The target was an AsnC family transcriptional regulator from the TACK group.

Target sequence: MVDVAIKAYVLFKVSSGAERELCRKISNLDEVLEASVIYGEYDLIAKVKVGDLPELETFLTEKMRTLPSVILTSTMIVAREYKGKSERNRMNTVNTKEKT

Starting nanobody, numbered sequentially along the chain: EVQLVESGGGVVQPGGSLRLSCAASGFTFSNYLMYWYRQAAGIERELIASILNPRITSYVDSVKGRFTISRDNSENTMYLQMNSLRAEDTGLYYCAKSALPLTFRPGDPSAYKYWGQGTLVTVSS

In silico complex, binder last:
Amino acid sequence: MVDVAIKAYVLFKVSSGAERELCRKISNLDEVLEASVIYGEYDLIAKVKVGDLPELETFLTEKMRTLPSVILTSTMIVAREYKGKSERNRMNTVNTKEKT
Amino acid sequence: EVQLVESGGGVVQPGGSLRLSCAASGFTFSNYLMYWYRQAAGIERELIASILNPRITSYVDSVKGRFTISRDNSENTMYLQMNSLRAEDTGLYYCAKSALPLTFRPGDPSAYKYWGQGTLVTVSS
């Protein structure tokens, strides 16, 4: 039983030609940590962070469900997150310079 | 047709236990977040517990440590185990399903919030 913040990835299939405008709109939402136009089975991916399960539903229904040109969304909850080696090294460099 | 049917309510003494059930039908149960709400007389409904899976649950502070939400996706059923019951736990208990599924297609008729009719829990001496 854990009462912690929830991170999720939302994958989108969208109408042809809507990818860039919709991705920009998604990236401006407060809950969205990052959003990308992607190639493959899906057209967009957004990483989101919310406080708990009720907030996740509110976000999905109020902000994701109402987006224009969406054909399908698939939401995947993050179980565990590891930072890549390059990101760890970059963050270490930033922290060192901020001390100076 | 989406249906949610609560059962297991009754009269119990303070300190007692009850186990509520919510039988679900008419939608892909495993695709949705599920909730328990309660409503005391004259008060608006209060969300008390939510569940996505056994590892992702949340509770309002007043029930933490006393109530446990669970689900069995093979039986399309959600449960609420209520222990150490208090007079202030008296009320009508509703199960609810979330409006948006984890996999969502616009136009899905199941993609709305649905409520059960409630089961009454009375905690009295």
């Amino acid at each position: 039983m854990v009462d912690v913040a929830i991170k999720a990835y939302v994958l989108f299939k969208v109408s042809s030609g809507a990818e860039r405008e919709l991705c920009r709109k998604i990236s401006n939402l407060d809950e969205v940590l990052e959003a990308s136009v992607i190639y493959g089975e899906y057209d967009l991916i957004a990483k989101v962070k919310v406080g708990d399960l009720p907030e996740l539903e509110t976000f999905l229904t109020e902000k994701m469900r109402t987006l224009p040109s969406v054909i399908l969304t698939s939401t995947m909850i993050v179980a565990r997150e590891y930072k890549g080696k390059s990101e760890r090294n970059r963050m270490n460099t930033v922290n060192t310079k901020e001390k100076t | 047709e989406v249906q949610l049917v609560e059962s297991g309510g009754g009269v119990v003494q303070p300190g007692g236990s009850l186990r509520l059930s919510c039988a679900a039908s008419g939608f892909t149960f495993s695709n949705y977040l599920m909730y328990w709400y309660r409503q005391a007389a004259g008060i608006e409904r209060e969300l008390i517990a939510s569940i996505l899976n056994p590892r992702i649950t949340s509770y309002v502070d007043s029930v933490k440590g006393r109530f446990t939400i669970s689900r069995d996706n093979s039986e399309n059923t959600m449960y609420l185990q209520m222990n150490s019951l208090r007079a202030e736990d008296t009320g009508l208990y509703y199960c609810a399903k979330s409006a948006l599924p984890l996999t969502f297609r616009p136009g899905d008729p199941s993609a709305y919030k649905y409520w059960g009719q409630g089961t009454l829990v009375t905690v009295s001496s």

All structures and binding effects described here were predicted by computation, and none was measured at the bench.

The first mutant, A111P in the binder's CDR3, was predicted to diminish binding. The backbone of A111 had hydrogen-bonded to target R65, whereas proline only grazed that residue. Its ring may have restricted the loop's shape, and a new hydrogen bond from binder T103 to target S74 did not compensate. The starting design remained the parent.

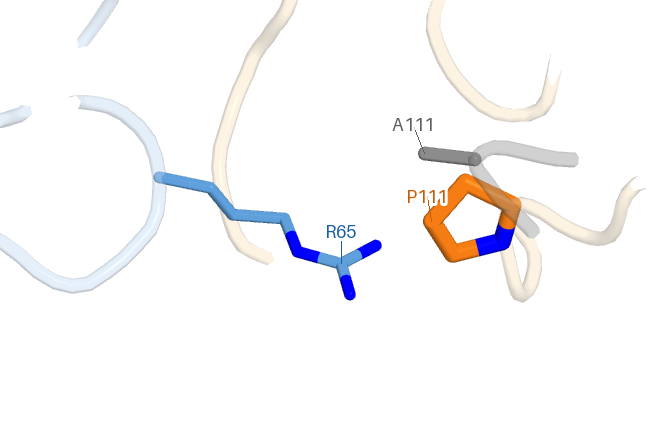
A111P beside target R65, with the old side chain in gray, the new one in orange and the target in blue. Here and below, any dashes link polar atoms that lie close in one sampled model; the text goes by what most predictions agree on, which may be fewer bonds.

L33I+F104Q also had lower predicted affinity. In CDR1, isoleucine lay against target L53 as leucine had. In CDR3, glutamine kept the main-chain hydrogen bond to target T73 but lost the phenyl ring's packing against target R65. Binder P106 and A111 also let go of target I71 and R65, respectively. This pointed toward F104Q, though neither swap was tried alone.

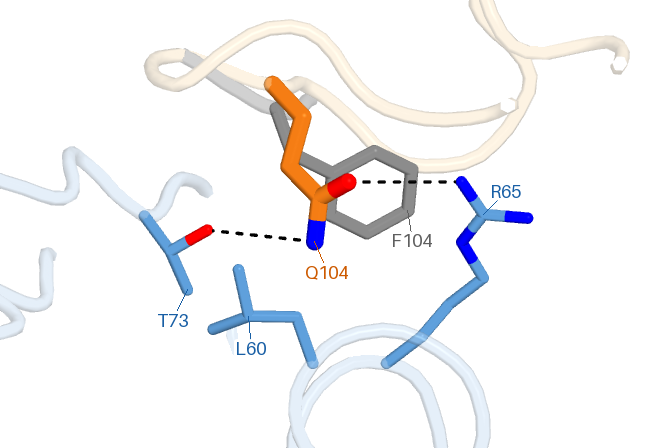
F104Q with target L60, R65 and T73.

S98H+A99Y gave a large predicted loss. In the parent, both small CDR3 residues met E57 on a target helix, S98 through packing and A99 through its backbone. The mutant could not be placed reliably on the target, so crowding by the two rings was only a plausible guess.

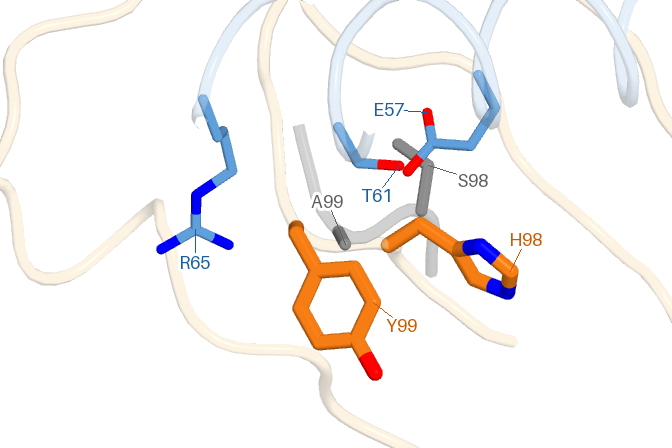
S98H+A99Y with target E57, T61 and R65.

L102T+F104R was predicted to be very harmful. Binder L102 and F104 had paired their backbones with T75 and T73 of a target strand, while their side chains rested on target T75 and R65. No trustworthy binding geometry emerged for the mutant. Both swaps made this stretch more polar, and the new arginine may have been repelled by target R65.

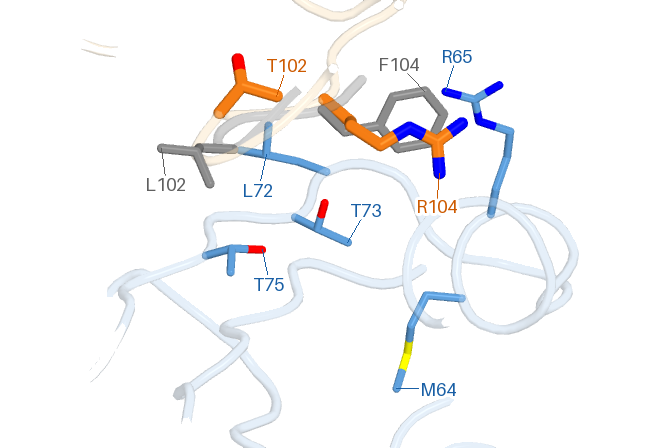
L102T+F104R with target M64, R65, L72, T73 and T75.

L52A, in CDR2, was predicted to boost binding. Leucine had touched target L53 and I77, while alanine kept only L53, and binder P106 lost its contact with target I71. These losses did not explain the improvement, though the smaller side chain may have relieved some crowding. This mutant became the parent.

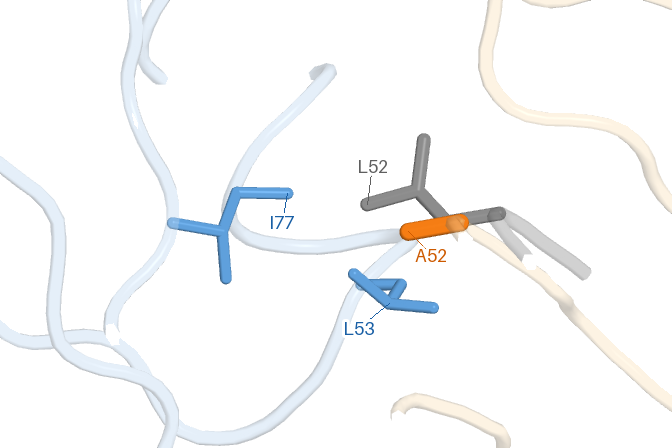
L52A with target L53 and I77.

P101G was predicted to be harmless, with no real gain. Neither proline nor glycine made lasting contact with the target, and CDR3 apparently did not depend on proline's rigidity at this point. The swap was not carried forward.

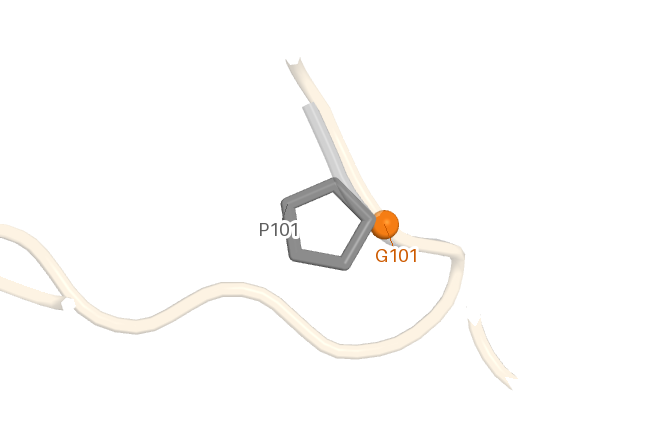
P101G, with no target residue near enough to show.

With L100D+K113N, predicted affinity was much lower. Binder L100 had nestled against target L60 and R65, but aspartate merely brushed target E57, T61 and R65. Asparagine gave up the salt bridge from binder K113 to target E57, and binder A111 lost its bond to target R65. Added packing by binder L33 on target E57 and binder P106 on target I71 fell short. Either a charge on a greasy patch or the broken ion pair could have been responsible.

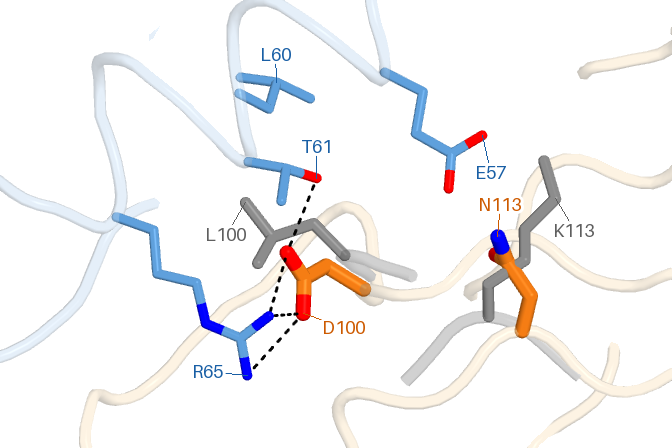
L100D+K113N with target E57, L60, T61 and R65.

A99R+P109E left predicted affinity about the same, and the parent was retained. Arginine preserved the hydrogen bond from position 99 to target E57, which needed only the backbone. Glutamate came just within reach of target R65, where proline had made no stable contact. Binder A111 again lost its bond to R65, suggesting that this loss alone need not be costly.

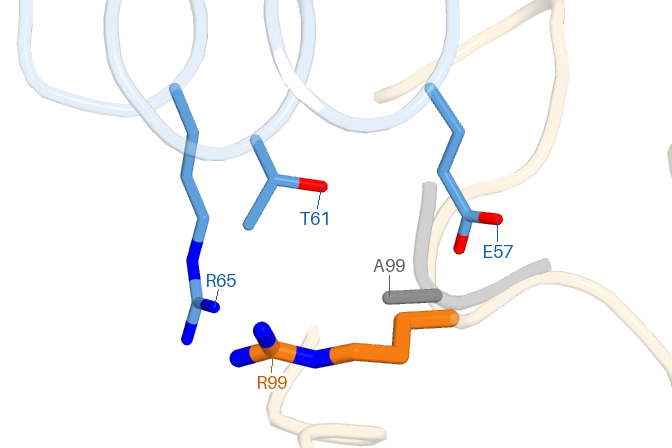
A99R with target E57, T61 and R65.

Combining P101G+P109E was likewise predicted to be neutral. Neither binder position engaged the target consistently before or after, which probably explained the tolerance. Neither swap was kept.

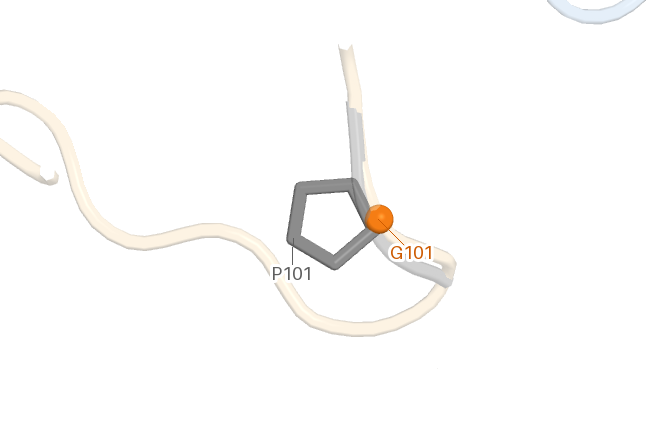
P101G in the double mutant, with no target residue in drawing range.

L33Y+F104L was predicted to diminish binding sharply. Binder L33 had leaned on target L53, and F104 on target R65 while bonding to the T73 backbone. The modelled complex was too uncertain to reveal new contacts. Tyrosine may have been too bulky, or leucine a poor substitute for a flat ring against arginine.

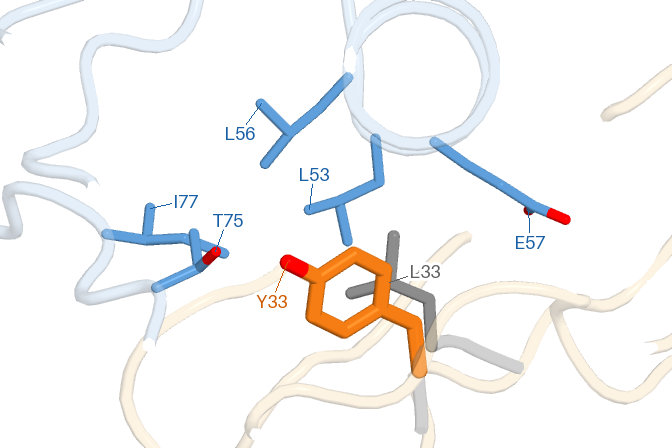
L33Y with target L53, L56, E57, T75 and I77.

The single swap S98F brought a predicted loss. Phenylalanine packed against target E57 as serine had, and binder T103 picked up target L72, but the salt bridge from binder K113 to E57 disappeared. The ring probably intruded on that charge pair, a preference for small size that also fitted the earlier mutant containing S98H.

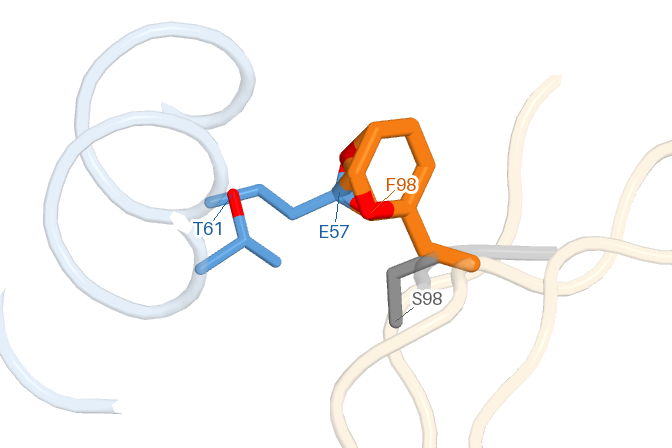
S98F with target E57 and T61.

For L100F+R105E, predicted affinity was higher. Phenylalanine retained leucine's contacts with target L60 and R65 and added T61, while the backbone of binder A99 gained a hydrogen bond to target R65. Binder position 105 stayed against target L72 despite the charge reversal. Fuller coverage of the helix by the ring seemed the likelier cause, but the swaps were not separated. Both joined L52A in the new parent.

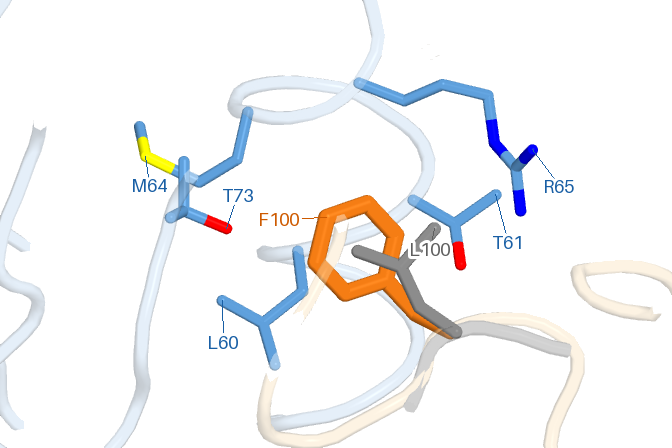
L100F with target L60, T61, M64, R65 and T73.

Y35L+E105D produced a steep predicted loss. Binder Y35 had packed against target P54 and E57 and hydrogen-bonded to the latter, something a leucine side chain cannot do. Aspartate shortened the side chain that had reached target L72. Either could have mattered, and there was no dependable model of the complex to decide between them.

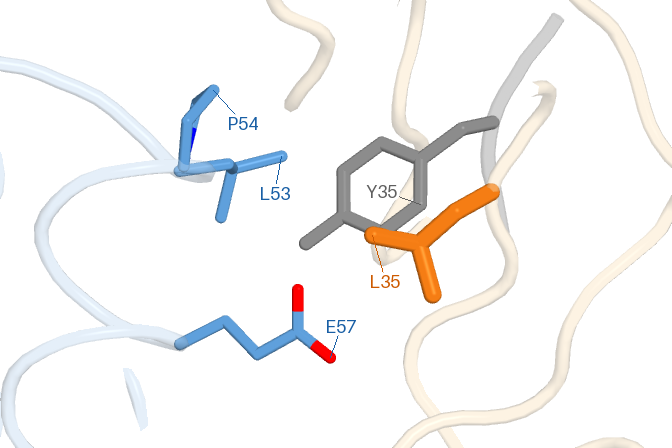
Y35L with target L53, P54 and E57.

A99R+F100L was predicted to be strongly harmful. Leucine still touched target L60, T61 and R65, but binder position 99 kept only its backbone bond to target E57, losing the one to R65. The bond from binder A111 to R65 and the salt bridge from binder K113 to E57 went too. Since A99R had been tolerated earlier alongside L100, its effect may have depended on the rest of the loop, and removing the ring may have added to the cost.

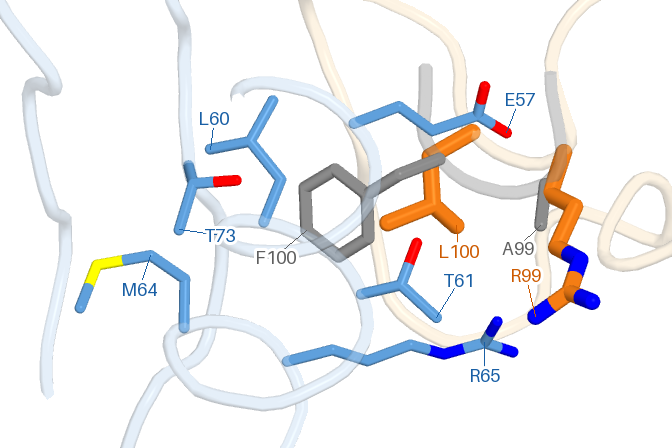
A99R+F100L with target E57, L60, T61, M64, R65 and T73.

L102W+E105R yielded a predicted gain and became the parent. Tryptophan preserved leucine's packing and backbone pairing with target T75, and extended to target L56 and I77. The broad indole appeared well suited to bridging these hydrophobic residues of helix and strand. The restored arginine lay against target L72 just as glutamate had, though a contribution from its charge could not be excluded.

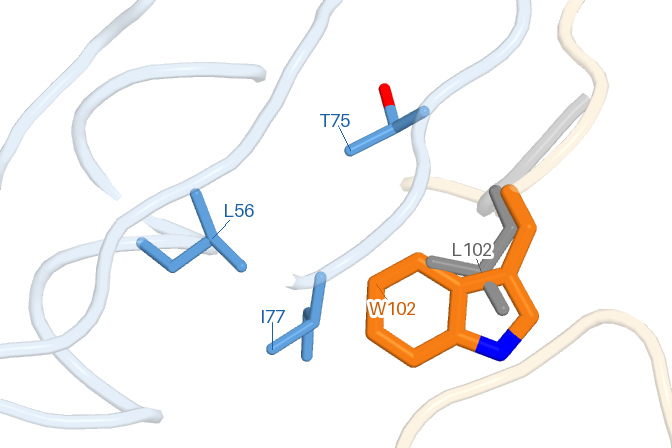
L102W with target L56, T75 and I77.

S110E made no appreciable difference to predicted affinity and was set aside. Neither serine nor glutamate held on to the target, so the added charge presumably had little to act on.

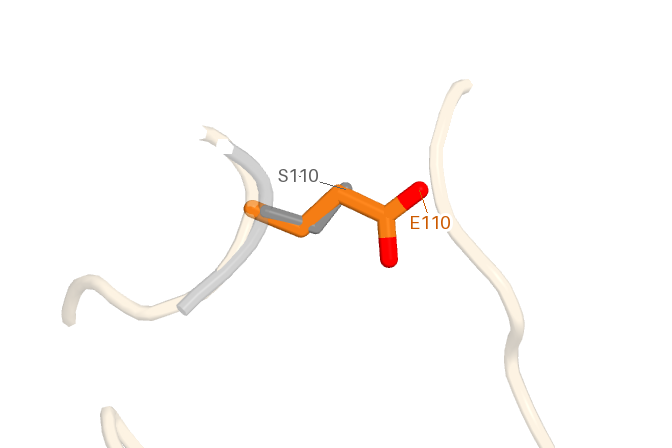
S110E, with no target residue close enough to include.

The best design overall carried L52A+L100F+L102W, with position 105 back at its original arginine. Its predicted affinity was much higher than that of the start, and its interface was modelled with moderate confidence.

Final sequence: EVQLVESGGGVVQPGGSLRLSCAASGFTFSNYLMYWYRQAAGIERELIASIANPRITSYVDSVKGRFTISRDNSENTMYLQMNSLRAEDTGLYYCAKSAFPWTFRPGDPSAYKYWGQGTLVTVSS

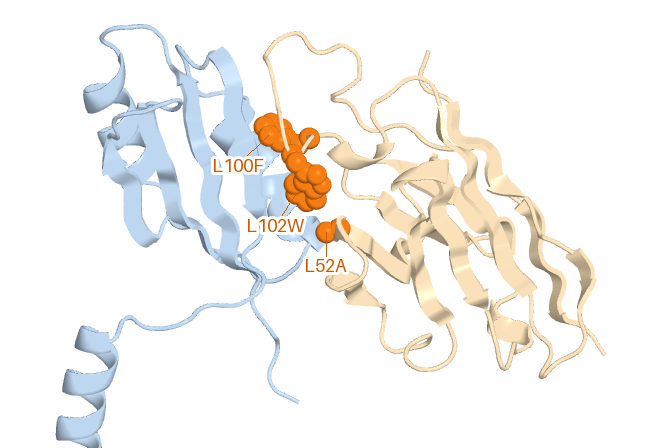
The whole final complex, with the target in pale blue, the binder in pale orange and side chains that differ from the start as orange spheres.

Taken together, the predictions favored a CDR3 that paired its backbone with target T73 and T75 and presented large aromatic side chains: F100 against target L60 and R65, W102 across target L56, T75 and I77, and F104 against target R65. Around target E57 they favored hydrogen bonds from binder Y35 and the A99 backbone, a positive charge at 113 and a small residue at 98. Near target L53, alanine was preferred to leucine at binder position 52, with L33 retained alongside it. Binder positions 101, 109 and 110 tolerated the swaps tried without predicted benefit.

The predictions argued against proline at binder position 111 and bulk at 98. On the less direct evidence of double mutants, they also disfavored polar or charged replacements at 100 and 102, removing the ring at 104, and taking Y35 or K113 away from target E57.